# Nanobody mutations against a YbjN domain-containing protein

The target is a YbjN domain-containing protein from Avibacterium.

Target sequence: MIWRHKCEISYRSILGVKRKKEVVFMKIFNLFKTVCYRVAIATVILFGSYITSQSVYAETKTATVYTKFSDQEIINIAKEYYPKVELELLEKGLIRLTLDTGINIFIYNTREGGSLSFFSYRTEEDVTLTKINQWNQEKRFLKLYKDKDGNLFLQADLYVEAGITKEYLGTFIKTVAIFINYLFYI

Starting nanobody, numbered sequentially along the chain: QVQLQESGGGVVGPGGSLRLACAFSGRTLGLLRIAWFRQTPGEERDFVAAILWNLGITSYGDFVEGRFTITRDNAKNTVNLQMNFLKPEDTADYYCAALDIGPGGKPYKYWGQGTQVTVSS

Here is the predicted structure of the unmutated complex.
Amino acid sequence: MIWRHKCEISYRSILGVKRKKEVVFMKIFNLFKTVCYRVAIATVILFGSYITSQSVYAETKTATVYTKFSDQEIINIAKEYYPKVELELLEKGLIRLTLDTGINIFIYNTREGGSLSFFSYRTEEDVTLTKINQWNQEKRFLKLYKDKDGNLFLQADLYVEAGITKEYLGTFIKTVAIFINYLFYI
Amino acid sequence: QVQLQESGGGVVGPGGSLRLACAFSGRTLGLLRIAWFRQTPGEERDFVAAILWNLGITSYGDFVEGRFTITRDNAKNTVNLQMNFLKPEDTADYYCAALDIGPGGKPYKYWGQGTQVTVSS
Repeated sequence: MIWRHKCEISYRSILGVKRKKEVVFMKIFNLFKTVCYRVAIATVILFGSYITSQSVYAETKTATVYTKFSDQEIINIAKEYYPKVELELLEKGLIRLTLDTGINIFIYNTREGGSLSFFSYRTEEDVTLTKINQWNQEKRFLKLYKDKDGNLFLQADLYVEAGITKEYLGTFIKTVAIFINYLFYI
Repeated sequence: QVQLQESGGGVVGPGGSLRLACAFSGRTLGLLRIAWFRQTPGEERDFVAAILWNLGITSYGDFVEGRFTITRDNAKNTVNLQMNFLKPEDTADYYCAALDIGPGGKPYKYWGQGTQVTVSS
């Protein structure tokens, strides 16, 4: 929609300003359109140029994307986005994240594959495969399975090689940790 | 409580190939990672490759540059390291290691005795 209140070439204004009481303001505003229009047009052009400069000056935000992360970068990002967790590098490529609830989440950094895997599990869980299958049909973002020794695993994976931001990774880590903590007992 | 037995070391010429094997036995606690490290005298151990036993997910040290391949044999509880295009710089003692972690989160680490790889110049 075009704002046609004022223009230098047009007799409309412009961001002209009334000066006094409500009645006098309305009279002066109407007179502004014909007598002081050149000044009001210049003010609107300058103000409009200023507003347009602010709008045009607003630049598109870009974020750095990463196709892989070091173990220390993962730790630093996780700590930034979820300060309450404890993190420990257990071995190159394997990080333990411990929630304040005591639940452990293991982050496997597969730099050559460009992915991260997140695991949490319980030993000796008597849950049927039927219940596991139903759970997987009803829940998103995590997979539930039993290993050959009867451990019940919750797992998430993140493909990194196509490029993600560190903000994405930090949010993903926090979200996965919250989901695991909430869903750990089925 | 994991026991490791390495095999397959030896002497080869530059550009040659060797295959190392690491057989494990004993009771595991949940998440098991089998890894190869190498060490030259007077230096710290270098990470070579690892496999997450549970899923077969692999990882490699940067110096490998596609020359080595780690695989698992579920039937034999064995992890193999196929080493191709060997260079004199690959000469080292190669160690198999297991990192075994139960839900309590405490890691238990076990080491093999090592096997020597020599790439003669």

All structures and binding effects described here are computed rather than measured.

1. For I57L+T58Q+G102E, the binding outlook is likely positive. In the binder's CDR2, L57 still rests against target Y108 and adds a backbone hydrogen bond to it, while position 58 stays peripheral. In CDR3, E102 gains a backbone hydrogen bond to target Y121. Binder L31 and L55 pick up aromatic contacts, although L31 and P103 lose backbone bonds. No one mutation can take the credit, and all three enter the working design.

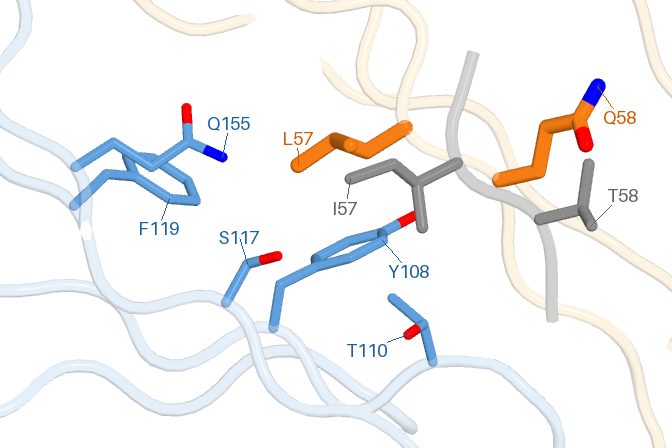
I57L and T58Q near target Y108, T110 and F119, with old side chains gray, new ones orange and target residues blue. In every panel, a dashed line is a polar contact in that particular model; some don't hold up in repeat predictions, and the text doesn't count them.

2. With R33Y in CDR1, binding rises, according to the model. Tyrosine gives up the arginine's salt bridge to target E91 but keeps the contacts with target E91, L94 and Y108 and the hydrogen bond to the K92 backbone. A ring with a polar tip may suit this partly nonpolar patch better than a charged, flexible chain. R33Y is carried forward.

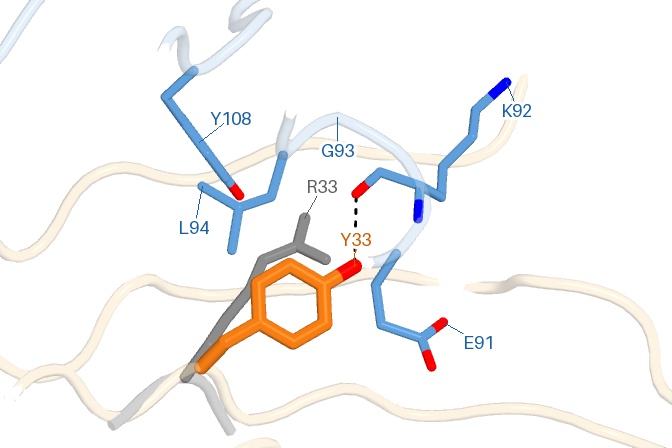
R33Y beside target E91, K92, L94 and Y108.

3. The binder is altered by Y33Q, and its predicted grip stays about as it was. Glutamine lets go of target E91, K92 and L94, but lies against target Y108 and hydrogen-bonds to it. That bond, together with new contacts from binder G30 and P103, may offset the losses. The working design keeps Y33.

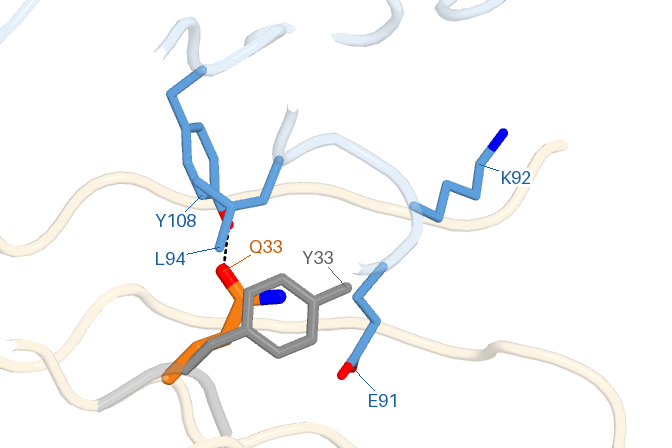
Y33Q with target E91, K92, L94 and Y108.

4. The complex bearing N54D is likely looser than that of the working design. In CDR2, N54 hydrogen-bonds to target D147. Aspartate has nearly the same shape, but it lacks the amide donor and sets a negative charge beside target D147 and D149, so repulsion is a plausible cause. Binder L31 also loses contact with target F106. N54 stays.

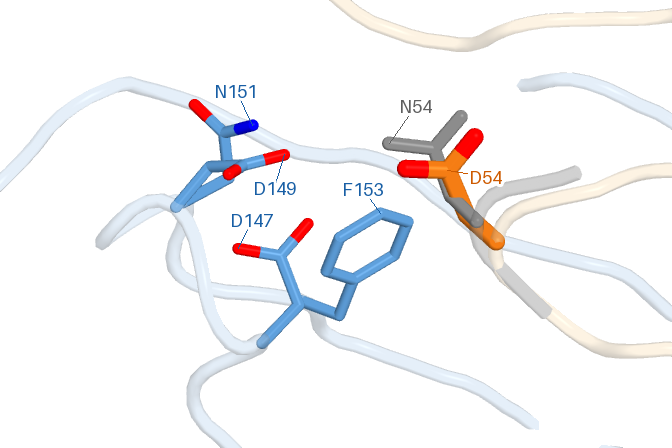
N54D near target D147, D149, N151 and F153.

5. Against the target, L31T is predicted to make a far worse binder. This CDR1 leucine sits among the rings of target F106, F119 and Y121, whereas threonine finds no lasting contact. Backbone hydrogen bonds from binder E102 and G104 disappear too. Threonine is probably too short and polar for this aromatic cluster, and L31 is retained.

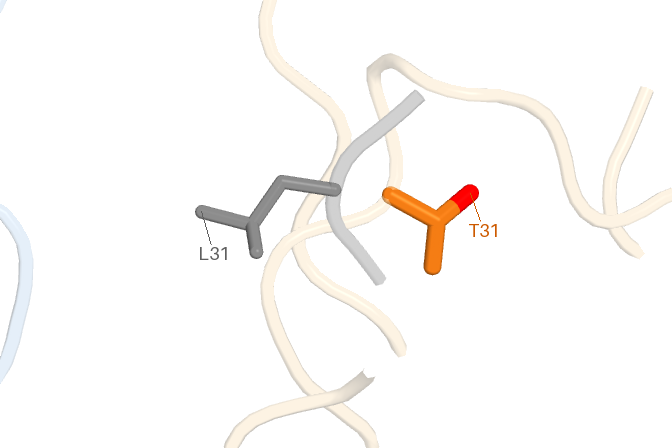
L31T, with the old binder laid onto the new pose and no target residue near enough to draw.

6. The P107I variant's computed binding roughly parallels that of the working design. The CDR3 proline only grazes target L90 and R96. Isoleucine settles against L90, but binder G104 loses its backbone hydrogen bond to target N104. Gain and loss may cancel, and the mutation is not adopted.

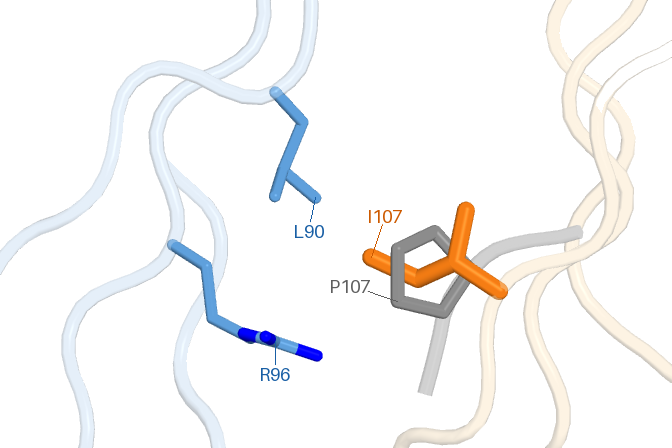
P107I beside target L90 and R96.

7. For L52N, the predicted binding outlook is strongly negative. In CDR2, L52 lies against target Y108 and F119. The variant cannot be placed reliably on the target, so its contacts are unknown. A polar amide, which is costly to remove from water, is presumably a poor replacement for leucine against these rings. L52 remains.

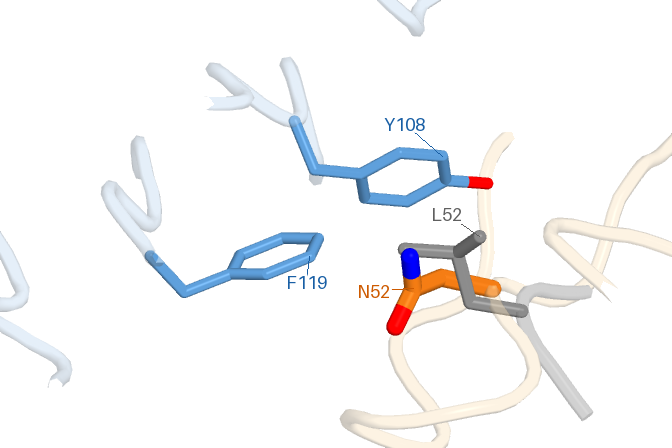
L52N laid onto the earlier design's pose, with target Y108 and F119.

8. With L99F+I101M+P107K, all in CDR3, modelled binding drops. Each new side chain touches target L90, but position 99 loses target E91 and position 101 loses its backbone hydrogen bond to target Y121. The binder shifts, forming new polar contacts elsewhere while its Y33 parts from target K92 and Y108. The cost cannot be traced to a single mutation, and none is kept.

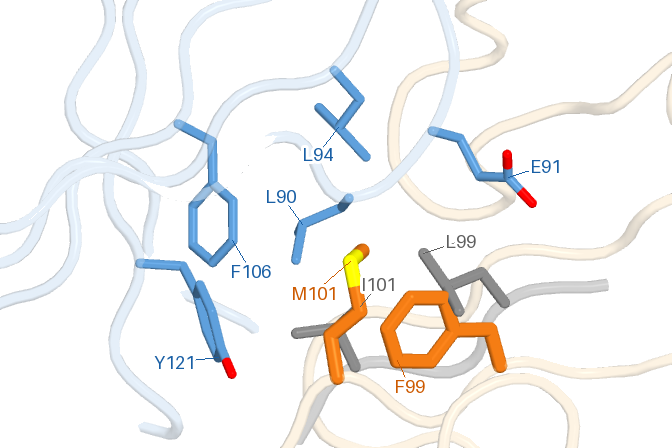
I101M and L99F among target L90, E91, L94, F106 and Y121.

9. The binder is altered by Y33I, and its predicted grip loosens greatly. Isoleucine holds on to target L94 alone, losing E91, Y108 and the hydrogen bond to the K92 backbone. Binder L55 also leaves target F153. Since glutamine is tolerated here and arginine also hydrogen-bonds, the position seems to need reach and a polar end more than simple hydrophobicity. Y33 stays.

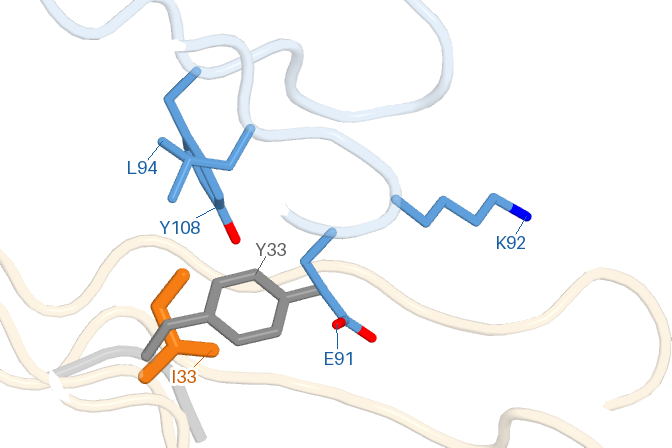
Y33I with target E91, K92, L94 and Y108.

10. The complex bearing N54S is likely much looser than that of the working design. Like asparagine, serine hydrogen-bonds to target D147, and it also sits against target D147 and F153. These contacts do not explain so large a loss, a reminder that preserving a hydrogen bond need not preserve predicted affinity. N54 is retained.

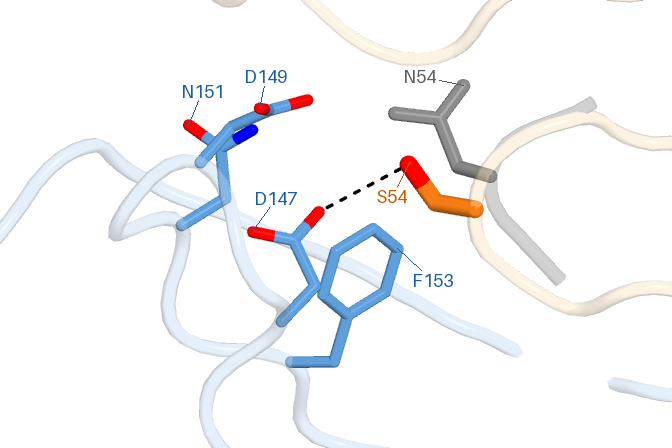
N54S near target D147, D149, N151 and F153.

11. Against the target, L55M+S59Y+K109A is expected to make a far worse binder. In the working design, L55 of CDR2 meets target F119, Y145 and F153, S59 makes a backbone hydrogen bond to target Y108, and K109 of CDR3 forms a salt bridge with target E91. No dependable pose emerges for the variant. Alanine cannot form that bridge and tyrosine may crowd position 59, but the effects are not separable. All three mutations are dropped.

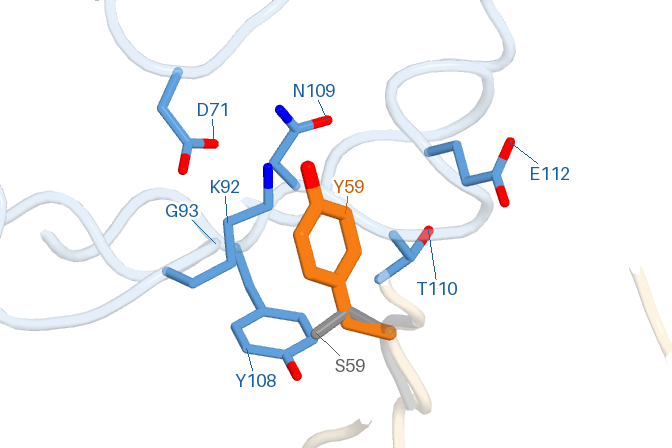
S59Y laid onto the earlier design's pose, near target K92, Y108, N109 and T110.

12. The S59T variant outperforms the working design in predicted binding. Serine lies against target Y108 and makes a backbone hydrogen bond to it. Threonine bonds to Y108 through its side chain and leans on target K92, while binder D62 no longer sits near the like charge of target E112. The extra methyl group plausibly adds contact while keeping the residue small and its hydroxyl available. S59T joins the working design.

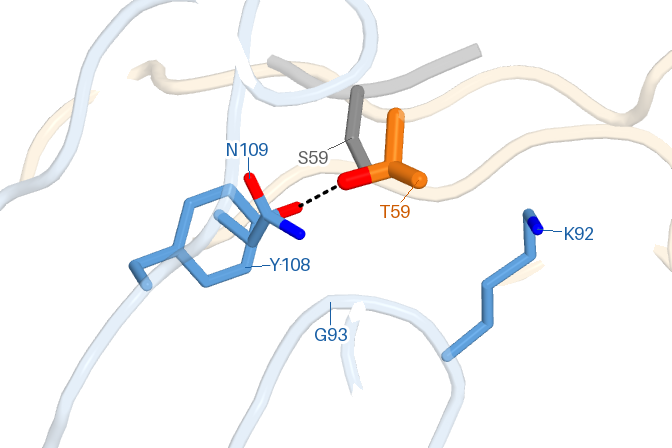
S59T beside target K92, G93, Y108 and N109.

13. For G30Y+L55F+Q58G, the computed binding outlook is strongly negative. Binder positions 30 and 58 lose their backbone hydrogen bonds to target N151 and T110, respectively. F55 keeps target F119 but trades F153 for Y108, S117 and Q155, and binder L31, L57 and T59 each lose an interaction. Removing one glycine and adding another may change loop geometry, or the larger ring may displace its neighbors. The set is not kept.

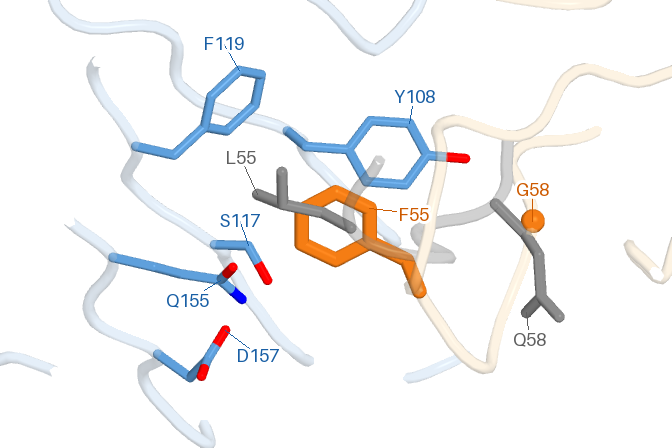
L55F and Q58G near target Y108, S117, F119 and Q155, with the old binder laid onto the new pose.

14. With L29A, binding holds about steady in the model. This CDR1 leucine merely brushes target Y121 and T123, and alanine remains at the fringe of T123. Elsewhere, binder R27 gains a salt bridge to target D149, and T59 a hydrogen bond to the target N109 backbone. The leucine appears to contribute little to the interface, but the working design is left unchanged.

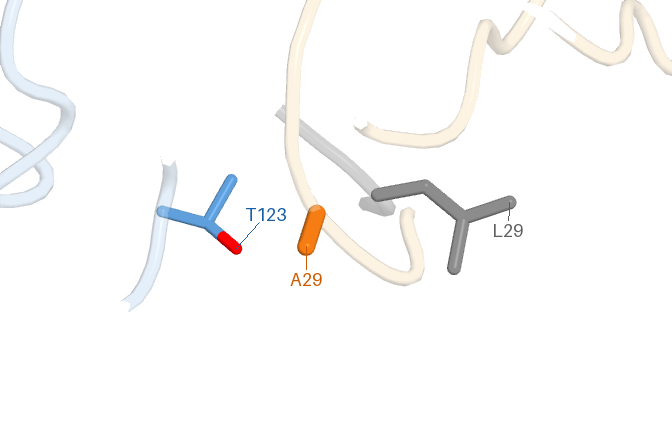
L29A next to target T123.

15. The binder is altered by L31I+N54V+I101L, and its grip is predicted to loosen. I31 keeps most of the aromatic cluster but misses target F106. V54 touches target D147 and F153 without the former hydrogen bond, and binder L55 loses F153. L101 preserves the isoleucine's contacts and adds target L90. The losses point toward positions 31 and 54, though neither is isolated here. None of the mutations is carried forward.

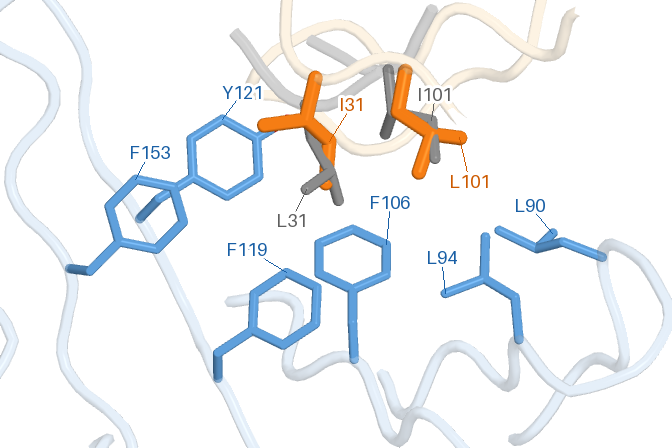
L31I and I101L among target L90, F106, F119, Y121 and F153.

16. The complex bearing L31V+Y33F+P103L is likely looser than that of the working design. The shorter V31 no longer reaches target F106 or F119. F33 sits much as tyrosine does but has no hydroxyl for the target K92 backbone. L103 leaves target Y121, and binder I101, E102 and G104 lose backbone hydrogen bonds, perhaps because proline helps shape CDR3. Contacts gained elsewhere apparently do not compensate, and the set is dropped with no single cause established.

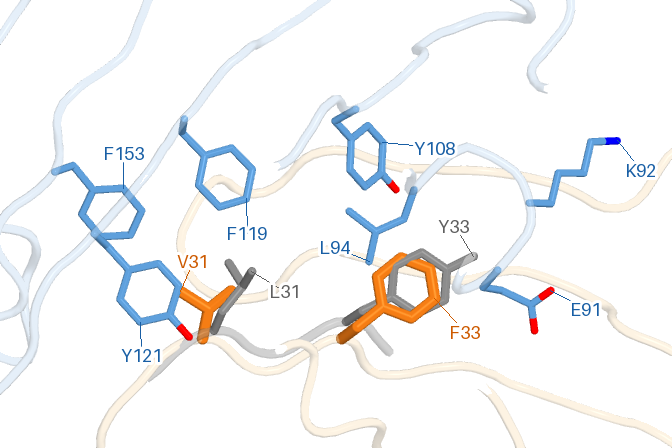
Y33F and L31V with target K92, Y108, F119, Y121 and F153.

17. Against the target, L99Y+G105Y+K109R makes for a worse binder in the prediction. Y99 keeps target L90 and adds E91, and R109 preserves the salt bridge to E91. Y105, however, loses the glycine's backbone hydrogen bond to target R96, and those from binder E102 and G104 go as well. Glycine may permit a turn that tyrosine disfavors, although that mutation is not tested alone. The working design stands.

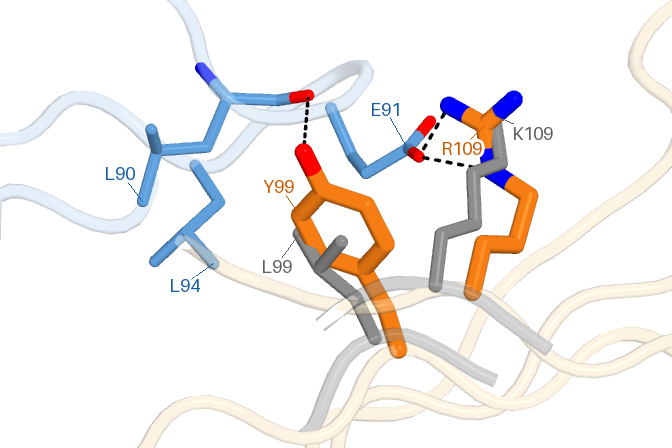
L99Y and K109R beside target L90, E91 and L94.

The best design overall carries R33Y+I57L+T58Q+S59T+G102E. It is predicted to bind far better than the starting nanobody, and its interface is modelled with confidence.

Final sequence: QVQLQESGGGVVGPGGSLRLACAFSGRTLGLLYIAWFRQTPGEERDFVAAILWNLGLQTYGDFVEGRFTITRDNAKNTVNLQMNFLKPEDTADYYCAALDIEPGGKPYKYWGQGTQVTVSS

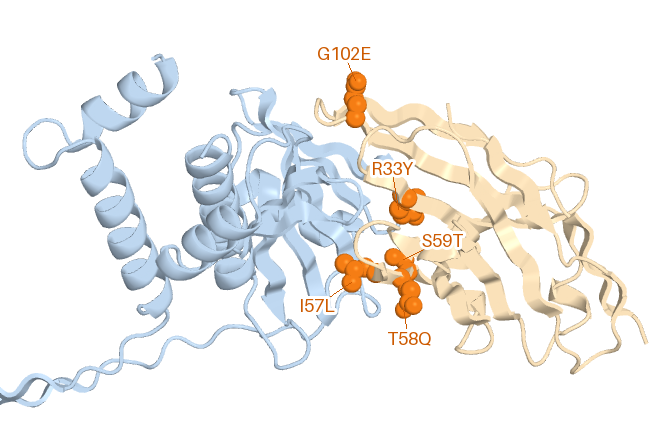
The final complex, with the target pale blue, the binder pale orange and the side chains that differ from the start as orange spheres.

The predictions favor a binder that covers the aromatic residues of the target's strands with aliphatic side chains. Binder L31 spans target F106, F119, Y121 and F153, and L52 meets target Y108 and F119, with binder L55, L57 and I101 extending the cover. Around this core they favor particular hydrogen-bonding groups: a long side chain with a neutral polar end at binder position 33, either tyrosine or glutamine; asparagine at 54, facing target D147; and threonine at 59, between target K92 and Y108. The favored CDR3 keeps P103, G104 and G105, makes backbone hydrogen bonds to target Y121, N104 and R96, and offers a positive charge at 109 to target E91. Binder positions 29 and 107 tolerate alanine and isoleucine, respectively.

The predictions disfavor small polar residues at binder positions 31 and 52, isoleucine at 33, and aspartate or serine at 54. Less certainly, because the evidence comes from combined mutations, they also disfavor beta-branched replacements for L31 and bulky residues in place of the interface glycines.